Nanobody substitutions at the LuxQ response regulatory domain

The target was the response regulatory domain of the autoinducer 2 sensor kinase/phosphatase LuxQ from Vibrio parahaemolyticus serotype O3:K6.

Target sequence: KVLLVEDNHTNAFILKAFCTKYKMQVDWAKDGLEAMEFLKDHSYDLILMDNQLPHLGGIETTKEIRQNLKLGTPIYACTADTAQETSDAFMEAGANYVLLKPIKENALHEAFVDFK

Starting nanobody, numbered sequentially: QVQLVESGGGLVQAGGSLRLSCAVSGRYFSNLTMGWFRQAPGKEREFVAGISPSGRRTYVADSAKGRFTISRDNAKNSVYLQMDSLKPEDTALYYCAATGLFTASAYLEEELVHYWGQGTQVTVSS

Backbone model:
């Protein structure tokens, strides 16, 4: 079961399609605040966390998940920003991988394989 | 902040072997894609080998395939390049490199490198 945190409808549809191909159930949160609500009520095996989100950003949401909810669920951050500062911030917040957008199916698959 | 320190370079006769080490200090070593680049005098820096964060995936450039092996030890925060059957053409300054970005293969594009070491010299005499 995957929590997809993504505000763009087209990106969410594409990522959901990739996950569904792997027989994964997907809940879709449109921002960090909605993601926090899902996590209070449900358990997930993976979180796909976009960087730029309205209301509560991806890095901040990652911090909240680790620090306030104290959840160890794998978090794969997704960002178009190649800067060192962004990947460092996500890793400091508690993300496990930082994937570069646009997310291709093979990159997501390789992250699944490498993480095990 | 992450710092990379290479060691193990030196002078070796053609056909010989060297093992380069890269000690990684700072945080999140196990989240980094790691690799080695090299730069010979008068040439552009080129990719040599890369290794995924878990160590499960590696990629070695065609010029070194079959002769060089990259490995990592996440418990020791270290990356290694075992270089066998060395040729004079392998003479170069060898750089350890790292990125916080996950890539589908262990091939590491220079433009995505976040951290570089200072380099260790490998000289192969004929």
């Amino acid at each position: 079961k995957v929590l997809l945190v993504e505000d763009n409808h087209t990106n969410a549809f594409i990522l959901k399609a990739f996950c569904t191909k792997y027989k994964m159930q997907v809940d879709w949160a449109k921002d960090g605040l909605e993601a926090m609500e899902f996590l209070k009520d449900h358990s997930y095996d993976l979180i796909l966390m976009d960087n730029q989100l309205p209301h509560l950003g991806g890095i901040e949401t990652t911090k909240e998940i680790r620090q306030n909810l104290k959840l160890g669920t794998p978090i794969y951050a997704c960002t178009a920003d190649t800067a060192q500062e962004t990947s460092d911030a996500f890793m400091e917040a508690g993300a496990n991988y930082v994937l570069l957008k646009p997310i291709k199916e093979n990159a997501l698959h390789e992250a699944f394989v490498d993480f095990k | 902040q992450v710092q990379l320190v290479e060691s193990g370079g030196g002078l070796v006769q053609a056909g010989g072997s060297l093992r380069l080490s890269c000690a990684v200090s700072g945080r999140y070593f196990s989240n980094l894609t790691m690799g080695w680049f090299r730069q010979a005098p008068g040439k552009e820096r080129e990719f040599v080998a890369g290794i995924s964060p878990s160590g499960r995936r590696t990629y070695v450039a065609d010029s070194a395939k079959g002769r060089f092996t990259i490995s990592r030890d996440n418990a020791k925060n270290s990356v290694y390049l075992q270089m066998d059957s060395l040729k004079p053409e392998d003479t170069a300054l060898y750089y350890c490199a790292a990125t916080g970005l996950f890539t589908a293969s262990a091939y590491l594009e220079e433009e995505l490198v976040h951290y570089w070491g200072q380099g260790t010299q490998v000289t192969v005499s004929s």

All structures and binding effects were computed and await experimental confirmation.

The first design introduced Ser54Lys/Arg57Lys into the binder's CDR2, where Ser54 hydrogen-bonded to target Asp114 and Arg57 formed a salt bridge with target Glu110. Compared with the starting nanobody, it produced tighter predicted binding and became the current lead. Lys54 kept a backbone hydrogen bond to Asp114 and binder Arg56 gained one, although Lys57 only grazed the target. Added positive charge may have suited this acidic patch.

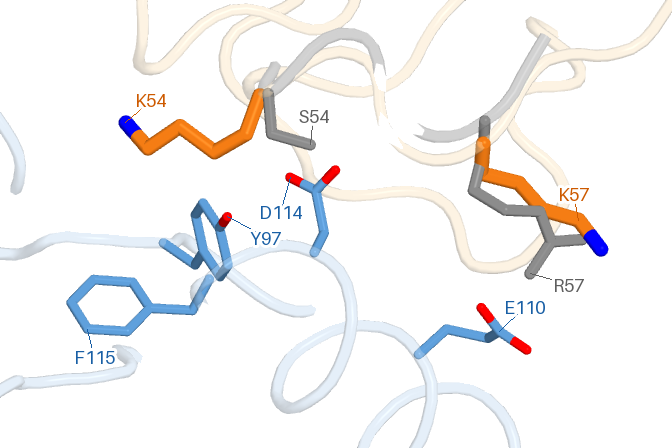
Ser54Lys/Arg57Lys near target Glu110 and Asp114, with old side chains gray, new ones orange and target residues blue. Throughout, dashed lines are the polar contacts of just the one model drawn; only those that persist from model to model count as bonds in the text.

Tyr28Arg/Phe102Arg replaced a CDR1 tyrosine touching target Met91 and Glu92 and a CDR3 phenylalanine lying against target Tyr97, Leu99, Glu110, Ala111 and Asp114. In this variant, modelled binding was far weaker than in the current lead. Arg28 and Arg102 formed salt bridges with target Asp88 and Asp114, respectively, but these apparently could not replace aromatic packing.

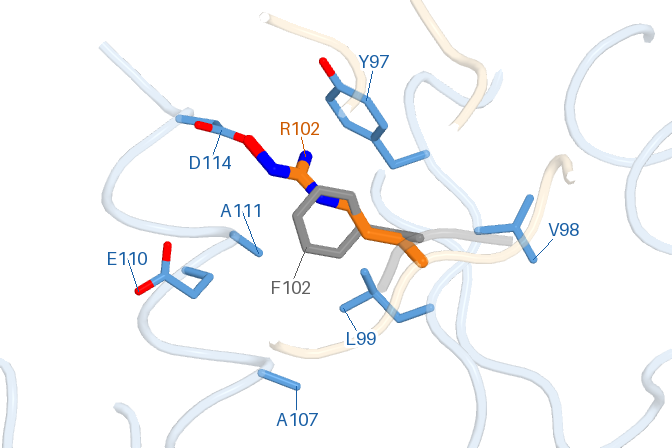
Phe102Arg among target Tyr97, Leu99 and Asp114.

Pro53Tyr/Phe102Ser altered the same phenylalanine and a CDR2 proline, both touching target Tyr97. The design was expected to fall far short of the current lead. Tyr53 still met Tyr97, but Ser102 retained only backbone pairing with target Val98, and the binder shifted. Losing the phenyl ring probably removed an anchor.

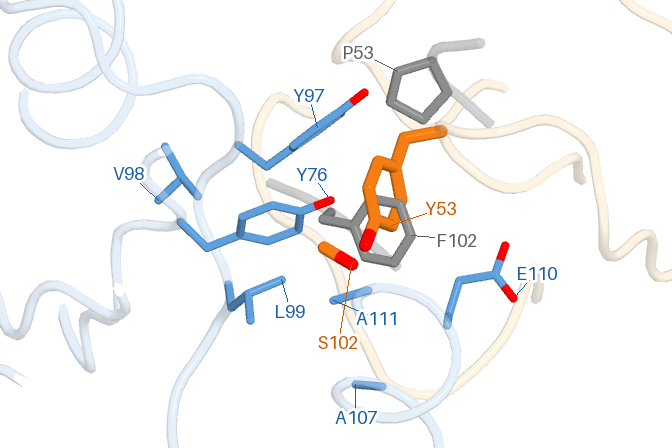
Pro53Tyr/Phe102Ser near target Tyr97, Val98 and Leu99.

Tyr28Val/Pro53Tyr changed the binder's contacts with target Met91 and Glu92 at position 28, and with Tyr97 at position 53. The pair produced looser predicted binding than the current lead. Tyr53 reached target Met91 and hydrogen-bonded to the Val98 backbone, whereas Val28 made no lasting contact, perhaps being too short.

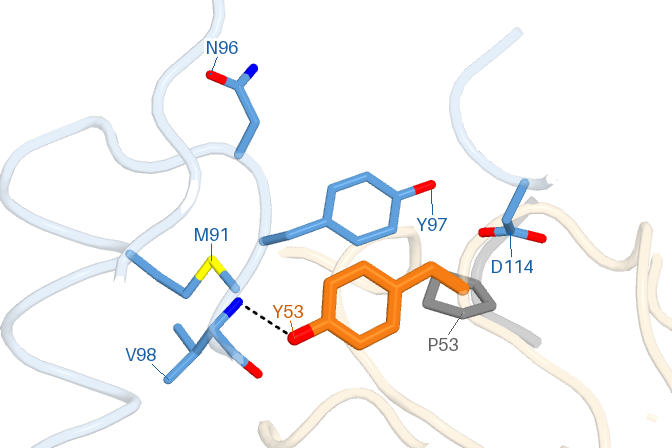
Pro53Tyr beside target Met91, Tyr97 and Val98.

Gly55Ala/Ala104Val enlarged a CDR2 glycine grazing target Asp114 and a CDR3 alanine touching target Asn106, Ala107 and Glu110. The computed association was weaker than in the current lead. Val104 lost Glu110, and the backbones of binder Lys54 and Arg56 lost hydrogen bonds to Asp114. The loop may have needed glycine's flexibility to fit around that carboxylate.

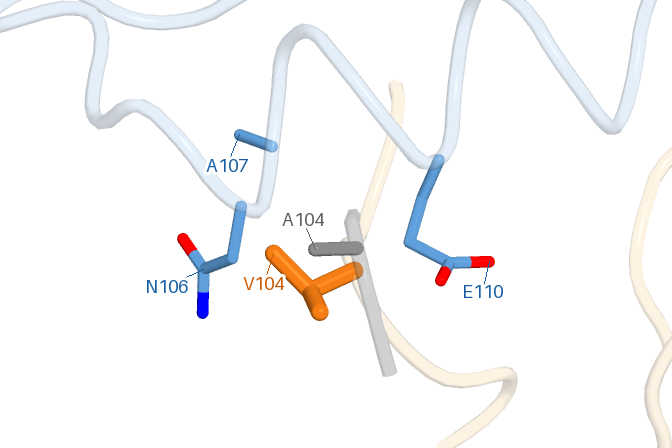
Ala104Val beside target Asn106, Ala107 and Glu110.

Ser52Tyr/Ala104His replaced that alanine again, along with a CDR2 serine hydrogen-bonded to target Asp114. This design was expected to surpass the current lead, and both substitutions were carried forward. Tyr52 lay against target Glu110 and Asp114, His104 retained Asn106 and Ala107, and the binder's Gly55 backbone gained a hydrogen bond to Asp114. Broader packing and a better seated CDR2 plausibly helped, though neither substitution was tested alone.

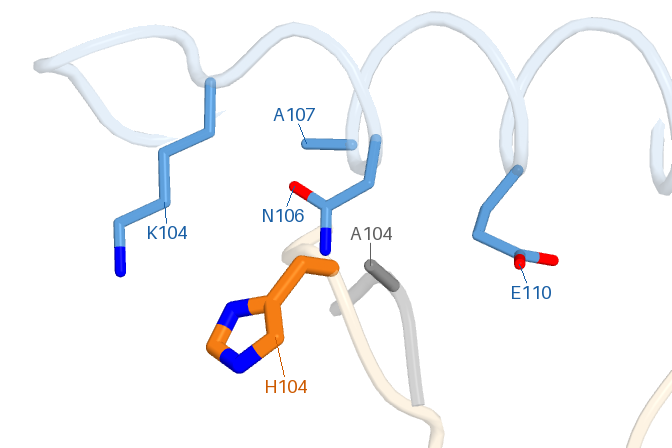
Ala104His near target Lys104, Asn106 and Ala107.

Leu32Phe/Pro53Leu changed binder residues resting on target Met91 and Tyr97, respectively. Relative to the current lead, it produced much looser predicted binding. Neither replacement held a contact, and binder Lys54 and Gly55 lost backbone hydrogen bonds to target Asp114. Extra bulk, or the loss of proline's rigidity, may have displaced the loops.

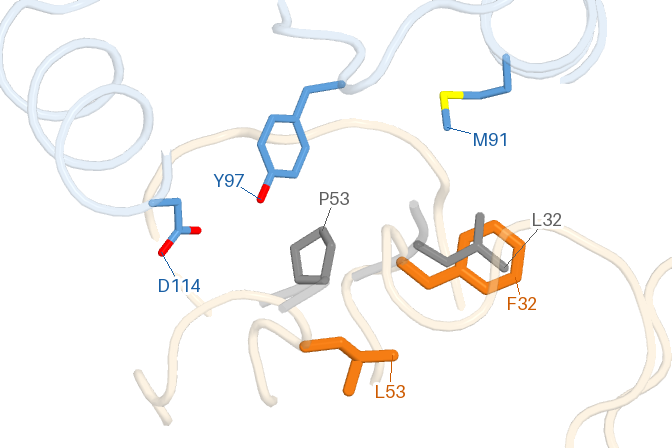
Leu32Phe/Pro53Leu with target Met91, Tyr97 and Asp114.

Tyr28Ile/Leu101Glu replaced the tyrosine on target Met91 and Glu92 and a CDR3 leucine on target Thr82. Modelled binding was far weaker than in the current lead. The binder could not be placed reliably, so no specific contacts could explain the result.

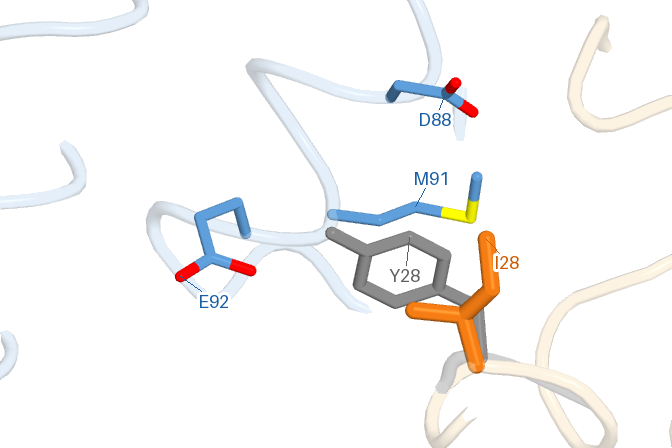
Tyr28Ile, superimposed on the current lead's pose, near target Asp88, Met91 and Glu92.

Lys54Glu/Lys57Glu reversed charges in CDR2, where Lys54 touched target Asp114 and Lys57 now formed a salt bridge with target Glu110. The variant was expected to bind far less well than the current lead. Glu54 hydrogen-bonded to target Tyr97 but sat near Asp114, while Glu57 sat near Glu110, making repulsion between carboxylates the likely cause.

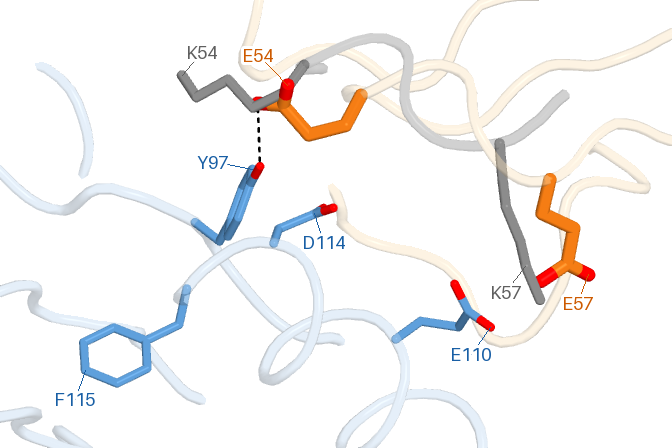
Lys54Glu/Lys57Glu near target Tyr97, Glu110 and Asp114.

Arg27Leu/Gly100Leu replaced a CDR1 arginine paired with target Glu92 and a CDR3 glycine skimming target Ser87, Met91 and Val98. It produced looser computed binding than the current lead. Binder Leu100 pressed against target Ser87, Asp88 and Met91, but the salt bridge disappeared, and binder Tyr28 and Leu32 lost Glu92 and Met91, respectively. The added bulk may have crowded CDR1 away.

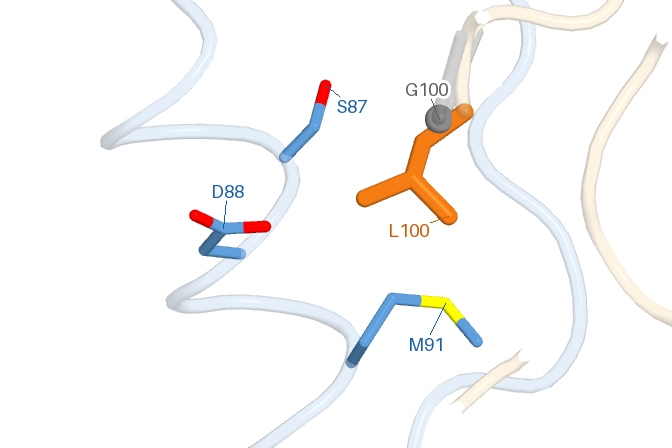
Gly100Leu beside target Ser87, Asp88 and Met91.

Lys54Ser/His114Gln restored the serine facing target Asp114 and replaced a CDR3 histidine contacting target Thr82, Gln84 and Ser87. Predicted affinity was weaker than in the current lead. Gln114 reproduced the histidine's contacts, while binder Gly55 and Arg56 lost backbone hydrogen bonds to Asp114, which pointed tentatively to the loss of Lys54.

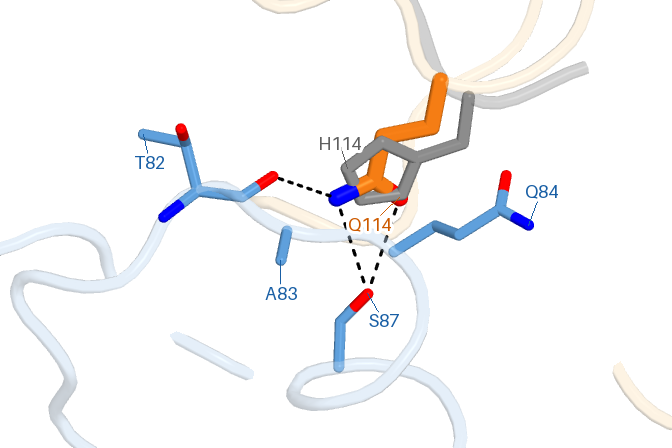
His114Gln beside target Thr82, Gln84 and Ser87.

Lys54Asp/Lys57Arg exchanged the lysines contacting target Asp114 and Glu110. The design was expected to trail the current lead by a wide margin. Arg57 formed salt bridges with both acids, but Asp54 placed its negative charge beside Asp114. As with glutamate at this position, repulsion probably outweighed the gains.

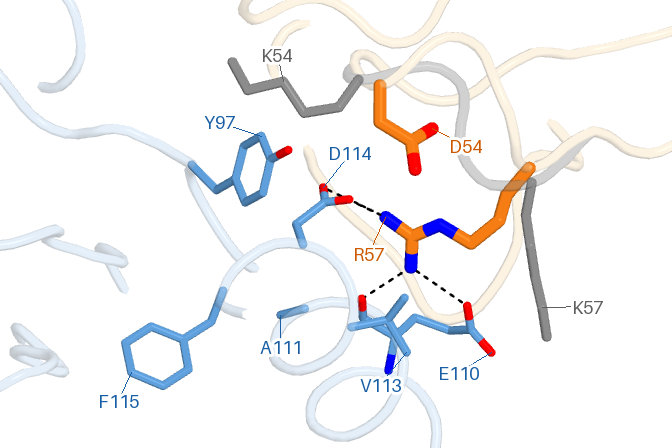
Lys54Asp/Lys57Arg near target Glu110, Val113 and Asp114.

Lys57His/Phe102Ala changed the lysine paired with target Glu110 and the ring lying between the target's Tyr97 strand and Ala111 helix. Compared with the current lead, it produced much looser modelled binding. His57 hydrogen-bonded to Glu110, while Ala102 kept only backbone pairing with target Val98 and Leu100. This again suggested that position 102 needed side-chain packing, although the lost salt bridge may have contributed.

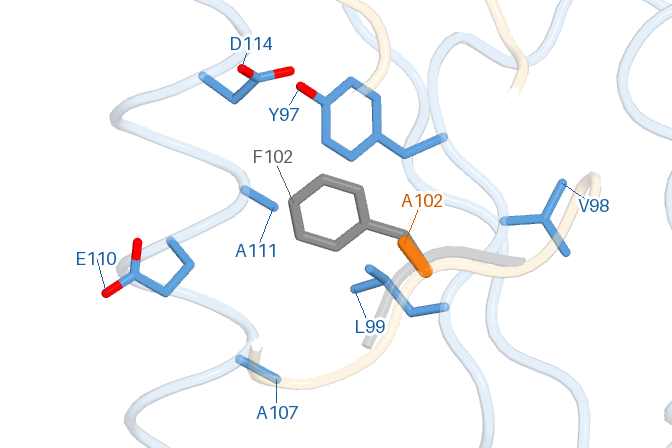
Phe102Ala among target Tyr97, Leu99 and Ala111.

Arg27Gln/Phe102Leu replaced the same ring and the arginine paired with target Glu92. In this variant, computed binding was weaker than in the current lead. Gln27 made no stable contact, and Leu102 kept target Tyr97, Leu99 and Glu110 but lost Ala111 and Asp114. The penalty was milder than in the other designs lacking Phe102, suggesting that leucine partly filled the ring's place.

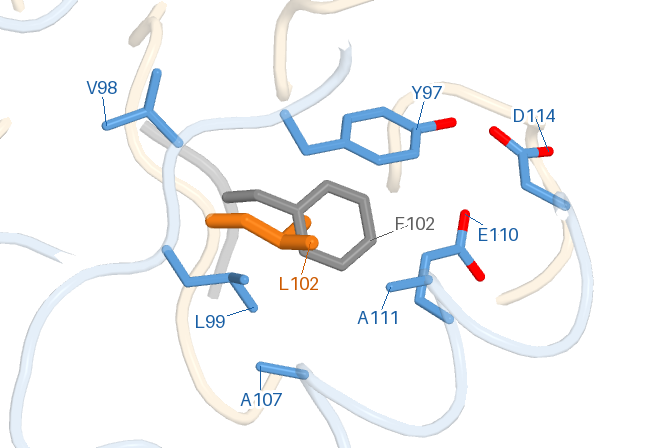
Phe102Leu among target Tyr97, Leu99, Ala107 and Glu110.

Asn31Gly/Gly100Ser changed a CDR1 asparagine that touched target Met91 and hydrogen-bonded to the Asn96 backbone, together with the glycine near target Ser87. The design was expected to fall short of the current lead. Gly31 scarcely reached the target, and Ser100 gained a hydrogen bond to Ser87 as binder His114 lost its own. That exchange seemingly did little to offset the missing asparagine.

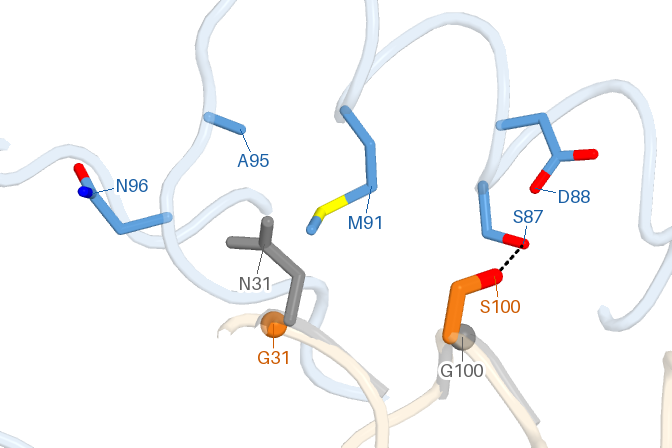
Asn31Gly/Gly100Ser near target Ser87, Met91 and Asn96.

Arg27Leu/Lys57Arg altered the binder's salt-bridge partners for target Glu92 and Glu110. It produced predicted binding roughly equivalent to that of the current lead, which was retained. Leu27 lost contact, while Arg57 kept the Glu110 bridge and reached target Val113. Either the Glu92 bridge mattered little or Arg57 compensated for its loss.

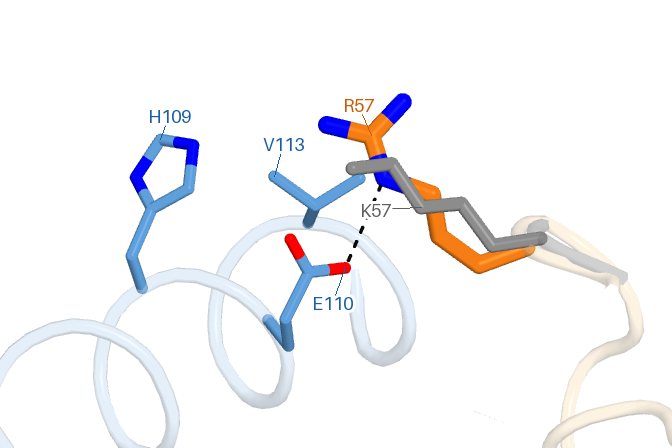
Lys57Arg beside target His109, Glu110 and Val113.

The best design overall carried Ser52Tyr/Ser54Lys/Arg57Lys/Ala104His, had a confidently modelled interface and was predicted to bind more tightly than the starting nanobody.

Final sequence: QVQLVESGGGLVQAGGSLRLSCAVSGRYFSNLTMGWFRQAPGKEREFVAGIYPKGRKTYVADSAKGRFTISRDNAKNSVYLQMDSLKPEDTALYYCAATGLFTHSAYLEEELVHYWGQGTQVTVSS

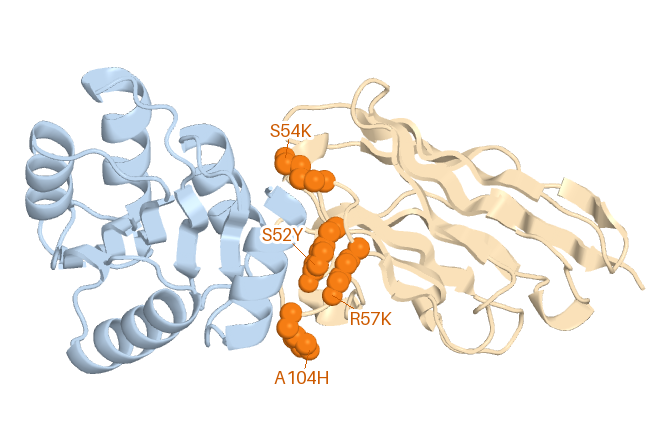
The final complex, with the target pale blue, the binder pale orange and side chains differing from the start as orange spheres.

Taken together, the predictions favored a binder anchored by Phe102, with its ring between the target's strand and helix and its backbone paired with target Val98 and Leu100. At the acidic patch of target Glu110 and Asp114, they favored a CDR2 with lysine at 54, lysine or arginine at 57, and Pro53 and Gly55 preserved, apparently to present the backbone to Asp114. Binder Tyr52 and His104 were favored as a pair. Around target Met91, the preferred binder kept aromatic Tyr28, polar Asn31 and aliphatic Leu32, while its His114 and Tyr115 hydrogen-bonded to target Ser87 and Asp88. Although all substitutions were made in pairs, the predictions argued against acids at binder positions 54 and 57, small or charged residues at 102, loss of the ring at 28, and added bulk at 32, 53, 55 or 100.